# Tuning a nanobody against redox-active disulfide protein 2

The target is redox-active disulfide protein 2 from Eubacteriales: MNIKILGMGCANCKKLYQSAEEAVKELNTDANIEKVEDIQKIMEYGVMRTPAIVINEKVKAFGRVPSKDEIKEYIKEEN

The starting binder is a nanobody, numbered sequentially along its chain: EVQLVESGGGVVQPGGSLRLSCVASRIIESMELMAWYRQTPGNQRDWLATIESDGSTYYADSVKGRFTVSRDNAKNTVYLQMNSLRPEDTALYYCRDNSHAYWGQGTLVTVSS

All structures and binding effects here are computed predictions, not measurements.

## 1. N98F/S99F

In the binder's CDR3, Asn98 hydrogen-bonds to the backbone of target Tyr45 and pairs backbone to backbone with Val59, while Ser99 grazes target Lys58 and Val59. Is binding worse or better with N98F/S99F?

Far worse, by prediction, and the mutant has no reliable pose. Two large rings may crowd the closely paired backbones, though neither can be blamed individually.

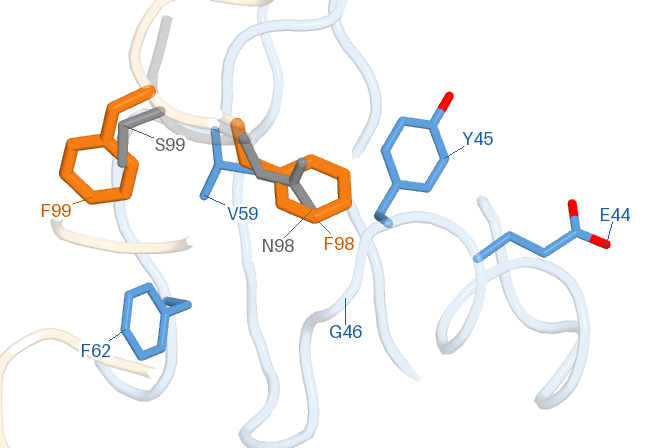
N98F/S99F near target Tyr45, Gly46 and Val59, with old side chains in gray, new ones in orange and target residues in blue. Dashes in these pictures mark polar contacts in a single prediction; the discussion ignores those that don't recur across predictions.

## 2. N98L

Leucine is close to asparagine in size, but its side chain cannot make Asn98's hydrogen bond to target Tyr45. Does N98L leave affinity intact?

Yes, predicted affinity is about the same, so the starting design stays. Leu98 keeps the backbone pairing with Val59 and packs against target Gly46. Elsewhere in the binder, Tyr37 gains a hydrogen bond to Gly46's backbone, Thr50 stops packing on Gly46, and Arg96 loses its bond to the backbone of target Glu57. The gains and losses seem to cancel.

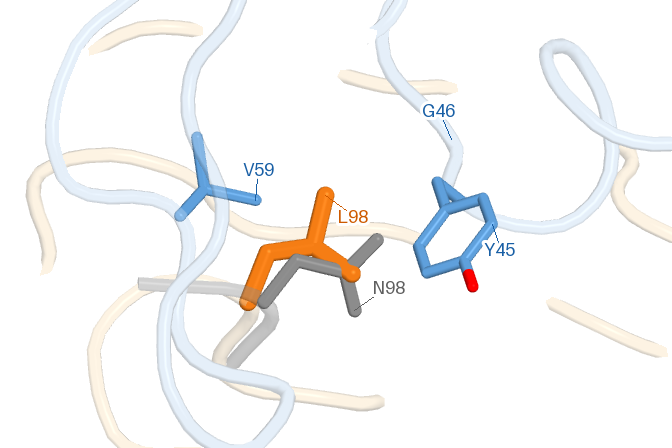
N98L with target Tyr45, Gly46 and Val59.

## 3. L33Y/E52F

The binder's Leu33, in CDR1, rests on target Val59 and Phe62. Its Glu52, in CDR2, also touches Phe62 and forms a salt bridge with target Arg49. Is binding preserved, improved or reduced following L33Y/E52F?

Sharply reduced in the prediction, with no trustworthy placement on the target. The pair removes a charge partner and adds two rings around Phe62, and either could be costly.

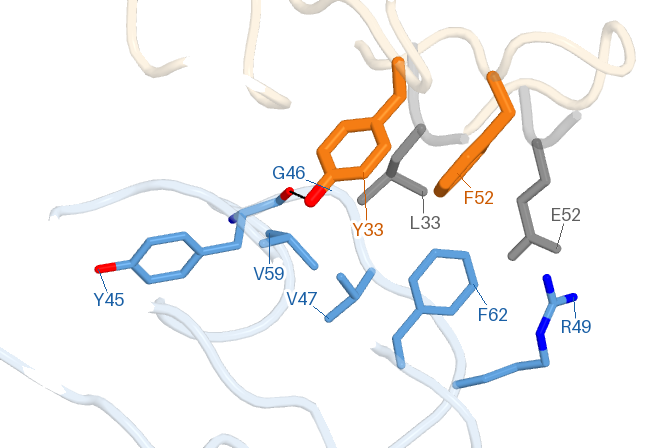
L33Y/E52F near target Arg49, Val59 and Phe62.

## 4. L33F

This mutant changes only the binder's Leu33, keeping a hydrophobic side chain opposite the target's strand residues Val59 and Phe62. What does L33F do to binding?

It greatly weakens predicted binding, and the complex becomes uncertain. A ring here is damaging even with Glu52 in place, which suggests the site needs leucine's size and shape as well as its greasiness.

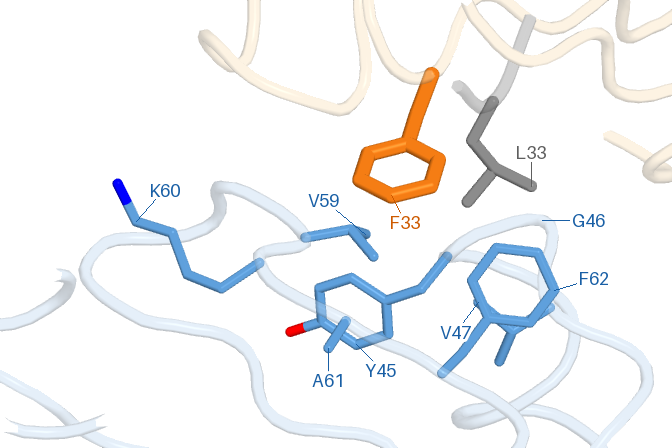
L33F near target Val59 and Phe62.

## 5. E32K/N98L

The binder's Glu32, in CDR1, leans on target Phe62. Here its charge is reversed, and Asn98, the partner of target Tyr45 and Val59, again becomes leucine. Up, down or flat: binding after E32K/N98L?

Flat, as computed, and neither mutation is kept. Lys32 makes no lasting contact, and Leu98 behaves as before. The binder's Tyr58 picks up target Arg49, while Thr50 loses its packing on Gly46. Since N98L alone is also neutral, Glu32's contact appears dispensable.

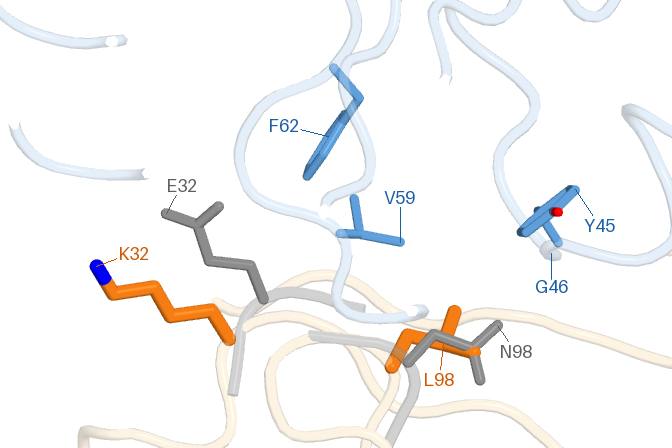
E32K/N98L with target Tyr45, Gly46, Val59 and Phe62.

## 6. Y58S

The binder's Tyr58, in CDR2, lies against Met48 in a target loop. How does Y58S affect recognition of the target?

Predicted recognition suffers, and no pose stands out as dependable. Losing the ring's cover over Met48 is one possible cause, but there are no new contacts to check that against.

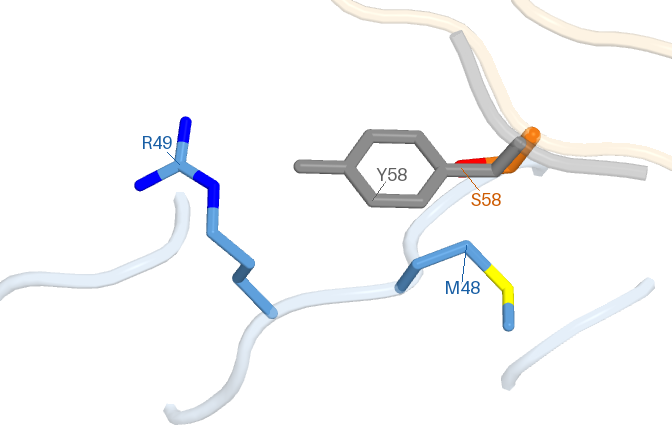
Y58S near target Met48 and Arg49.

## 7. E52Q

Glutamine keeps the shape of the binder's Glu52, which touches target Phe62, but drops the charge that pairs with Arg49. Is binding worse or better with E52Q?

Neither: predicted binding is essentially unchanged, and Glu52 stays. Gln52 still packs on Phe62 without the salt bridge. The bridge may be worth little, as is common where water competes for the charges.

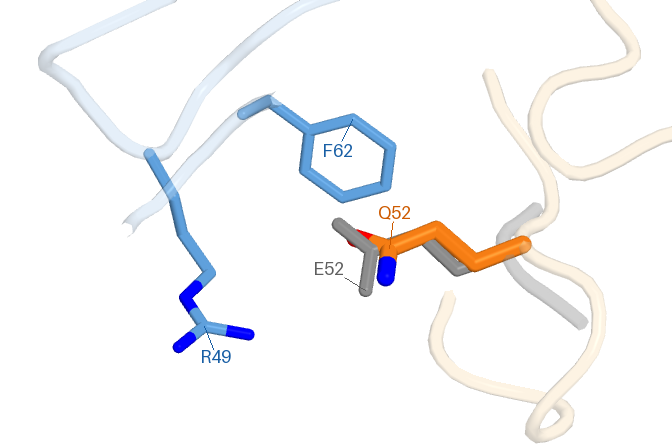
E52Q with target Arg49 and Phe62.

## 8. N98V

Valine now replaces the binder's Asn98, which bonds to the backbones of target Tyr45 and Val59. Does N98V leave affinity intact?

No, predicted affinity drops, and the binder's position becomes unclear. Leucine gives up the same side-chain hydrogen bond harmlessly, so shape is the likelier problem. Valine branches right beside the backbone and is shorter, so it may disturb the pairing or fail to reach Gly46.

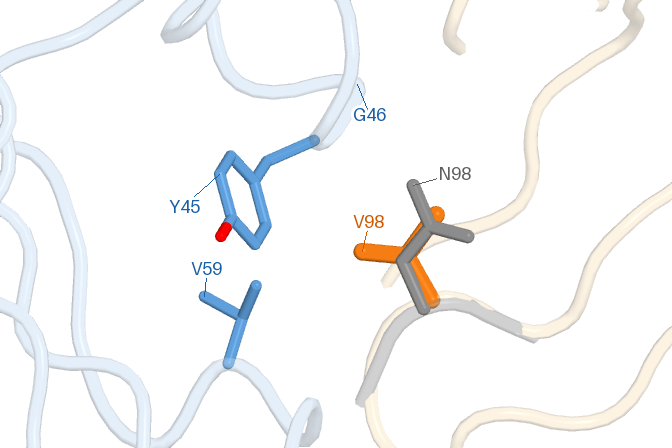
N98V near target Tyr45, Gly46 and Val59.

## 9. Y58G/S99A

This mutant removes the side chain of binder Tyr58, which covers target Met48, and the hydroxyl of Ser99, which skims target Lys58 and Val59. Is binding preserved, improved or reduced following Y58G/S99A?

Improved, by prediction, making this the best design so far. Gly58 hardly reaches Met48, and Ala99 remains a glancing contact. Met48 changes partners, leaving the binder's Trp47 for Thr50 and Glu52.

That repacking may help, and the ring is evidently not essential. But serine at 58 fares worse, so simply making room is an incomplete explanation. Glycine's flexibility or Ala99 could be responsible, and neither mutation is tested alone.

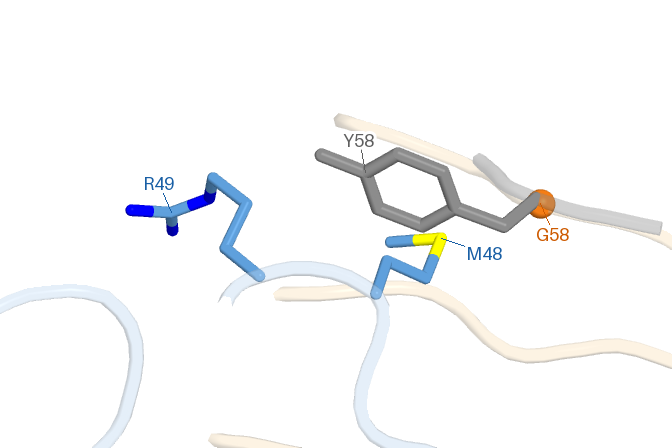
Y58G with target Met48 and Arg49.

## 10. T50N

In the best design so far, CDR2's Thr50 hydrogen-bonds to the backbone of target Gly46 and packs against Gly46 and Met48. What does T50N do to binding?

It weakens predicted binding severely, leaving no credible pose. Asparagine can also donate a hydrogen bond, but its polar group sits farther out and it has no methyl group. Threonine probably suits this loop by bonding and packing at short range.

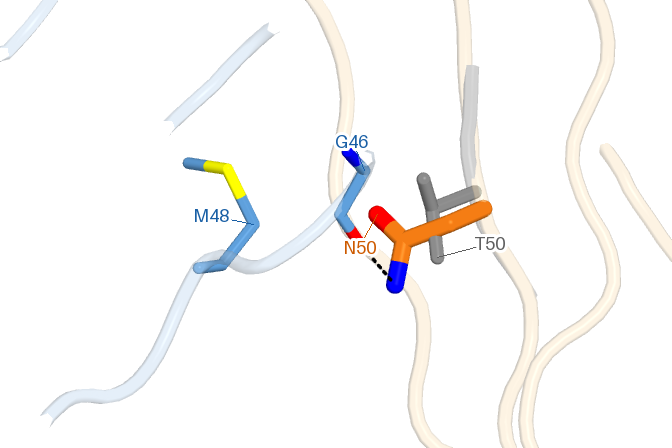
T50N near target Gly46 and Met48.

## 11. A101W

The binder's Ala101, in CDR3, only brushes target Glu57 and Lys58. Up, down or flat: binding after A101W?

Far down in the prediction, with the docking left unresolved. A light contact need not mean spare room: tryptophan may be too large for this spot, or may reshape CDR3.

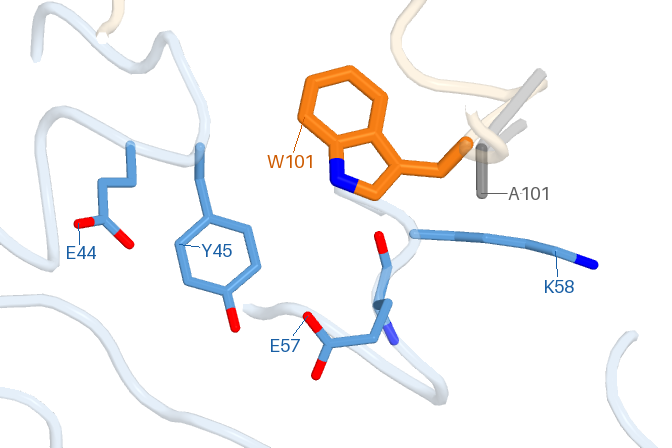
A101W near target Glu44, Tyr45, Glu57 and Lys58.

## 12. A99L/A101Y

Both CDR3 alanines touch the target lightly, Ala99 at Lys58 and Val59, and Ala101 at Glu57 and Lys58. How well does the binder recognise its target with A99L/A101Y?

Much less well, the prediction says, and again no convincing complex emerges. The two effects cannot be separated, but the result fits the idea that bulk is unwelcome where CDR3 meets the target strand.

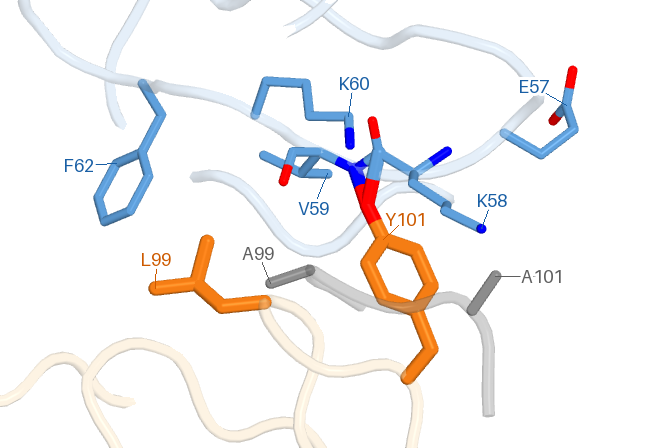
A99L/A101Y near target Glu57, Lys58 and Val59.

## 13. L33K

Here a long, charged side chain replaces the binder's Leu33 against target Val59 and Phe62. Is binding worse or better with L33K?

Predicted binding is far worse, and the pose cannot be trusted. Burying a charge against hydrophobic residues is usually expensive. Together with L33F, this points to a need for a compact, nonpolar side chain.

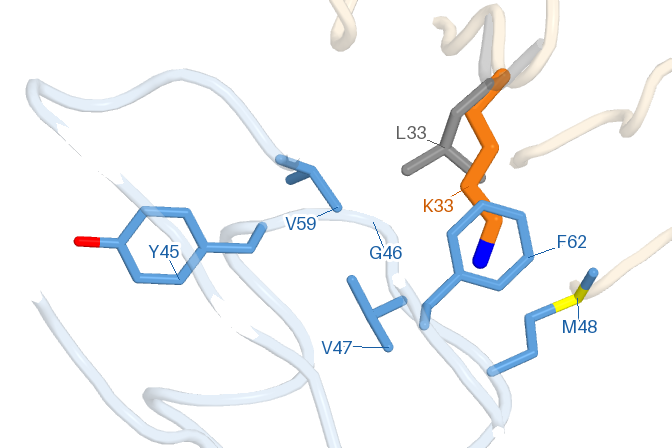
L33K, laid onto the earlier design's pose, near target Val59 and Phe62.

## 14. H100R

The binder's His100, in CDR3, makes only fleeting contact with target Lys58. Does H100R leave affinity intact?

Predicted affinity actually increases, and H100R joins the best design so far. Arg100 is just as loosely engaged with Lys58, but neighbouring Ala101 now packs against target Glu57. The benefit may be indirect, through a small shift in the loop or a longer-range attraction to that glutamate.

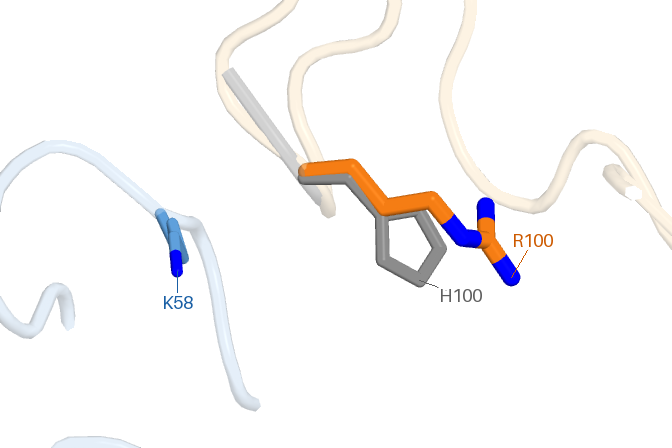
H100R with target Lys58.

## 15. D54S

The binder's Asp54 sits in CDR2 and has no regular partner on the target. Is binding preserved, improved or reduced following D54S?

Preserved, as computed, so Asp54 stays. Ser54 makes no stable contact either, consistent with a position outside the interface.

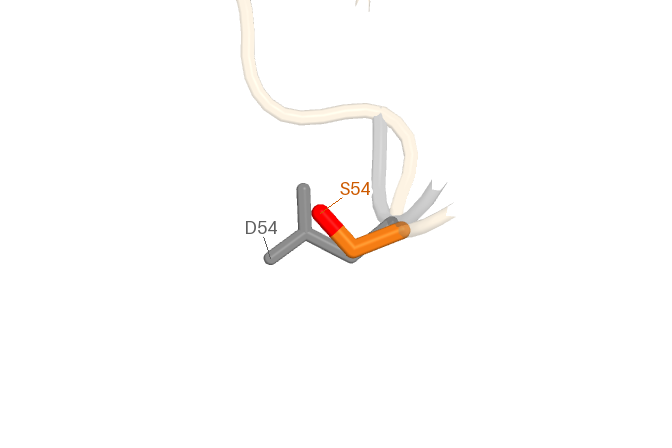
D54S, with no target residue close enough to be drawn.

## 16. E29R

The binder's Glu29, in CDR1, also lacks a persistent contact with the target. What does reversing its charge with E29R do to binding?

It strengthens predicted binding, and the mutation is carried forward. Arg29 finds no partner, so the contacts do not explain the gain. Overall charge or the shape of CDR1 might play a part.

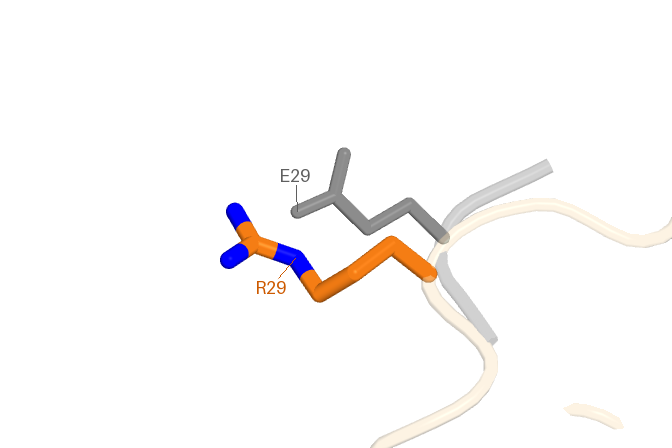
E29R, with no target residue near enough to show.

## 17. D54S/N98L

This mutant combines two earlier mutations in the binder, at Asp54, which stays clear of the target, and Asn98, which bonds to target Tyr45 and Val59. Up, down or flat: binding after D54S/N98L?

Up, by prediction, and both enter the best design so far. Ser54 remains out of contact, while Leu98 packs on Gly46 and keeps the Val59 backbone pairing. The binder again loses Thr50's packing on Gly46 and Arg96's bond to Glu57.

Each mutation was neutral alone in an earlier design. The gain may depend on their combination or on the intervening changes, and the contacts do not settle which.

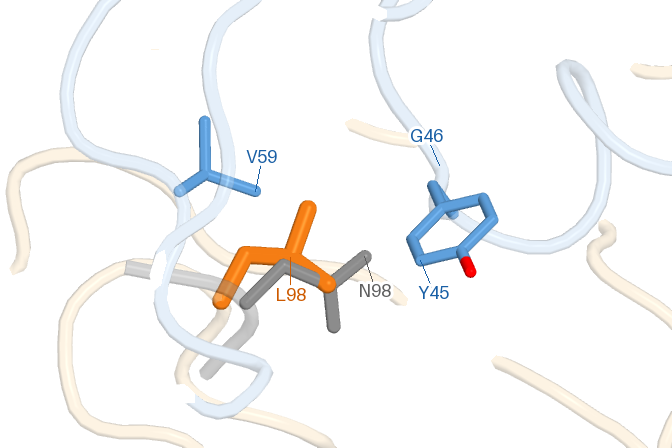
N98L with target Tyr45, Gly46 and Val59.

## 18. A99T

The binder's Ala99 still sits at the fringe of target Lys58 and Val59. What happens to recognition with A99T?

It looks essentially the same in the prediction, and alanine is retained. Thr99 grazes the same two residues, so a modestly larger side chain seems to fit without adding anything.

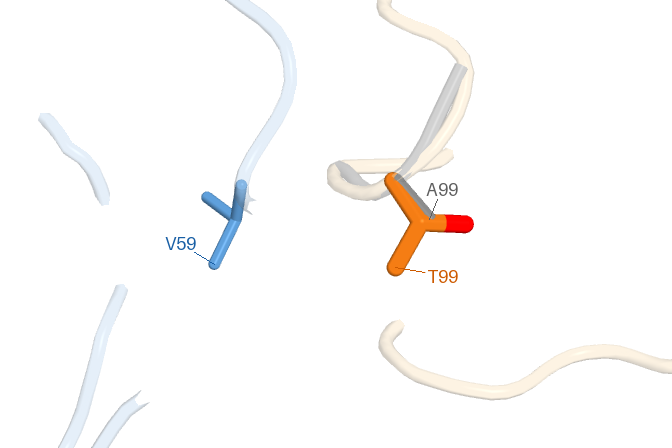
A99T with target Val59.

## 19. E52M

The binder's Glu52 now packs against target Met48 and Phe62 and still forms its salt bridge with Arg49. Is binding worse or better with E52M?

Worse, as modelled, so Glu52 stays. Met52 keeps both packing contacts but loses the bridge. Glutamine lost it too without harm in the starting design, so charge alone is a doubtful explanation. A polar tip may suit the spot beside Arg49, or the bridge may matter more in this later design.

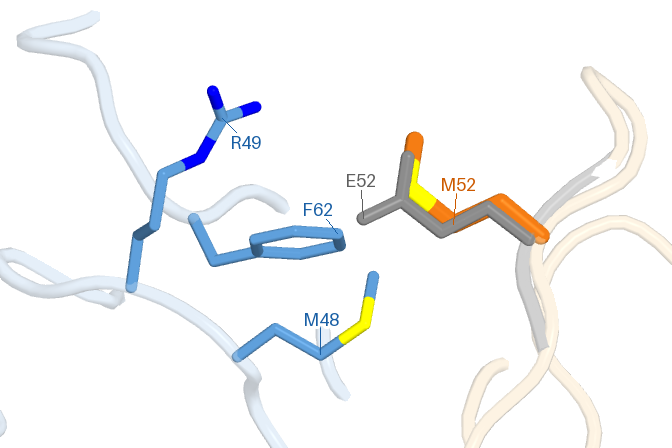
E52M with target Met48, Arg49 and Phe62.

## What this target wants

The best design overall is mutant 17, carrying E29R/D54S/Y58G/N98L/S99A/H100R: EVQLVESGGGVVQPGGSLRLSCVASRIIRSMELMAWYRQTPGNQRDWLATIESSGSTGYADSVKGRFTVSRDNAKNTVYLQMNSLRPEDTALYYCRDLARAYWGQGTLVTVSS

It has a confidently modelled interface and is predicted to bind far better than the starting design.

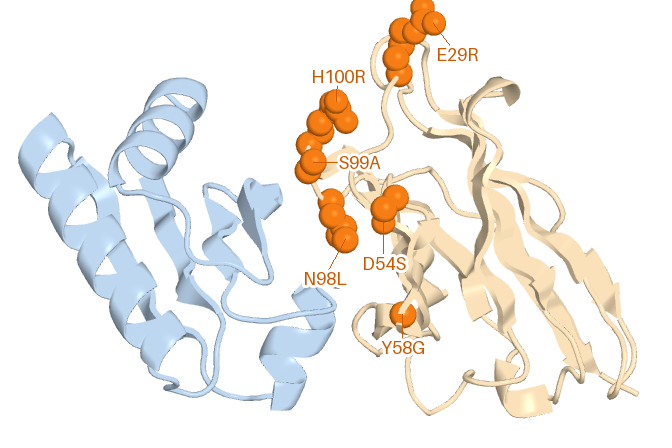
The final complex, with the target in pale blue, the binder in pale orange and side chains that differ from the start as orange spheres.

The predictions favor a binder that combines backbone hydrogen bonds with compact packing. The nanobody's framework takes part, with Tyr37 bonding to the backbone of target Glu44 and Trp47 packing on Met43 and Gly46, though neither is varied here.

In the binder's loops, they favor leucine at 33 against target Val59 and Phe62, and threonine at 50 against Gly46 and Met48. Position 52 prefers a polar side chain beside Arg49, either glutamate or, in the starting design, glutamine. Position 98 pairs with Val59's backbone and accepts leucine or asparagine. Small residues suit 99 and 101. Arginine helps at 29 and 100 with little or no direct contact, while Gly58 and Ser54 show gains only within paired mutations.

The predictions argue against rings or lysine at 33, asparagine at 50, methionine at 52, serine at 58 and valine at 98. They also disfavor added bulk where CDR3 meets the target: every mutant that puts a new aromatic ring at 98, 99 or 101 fares far worse.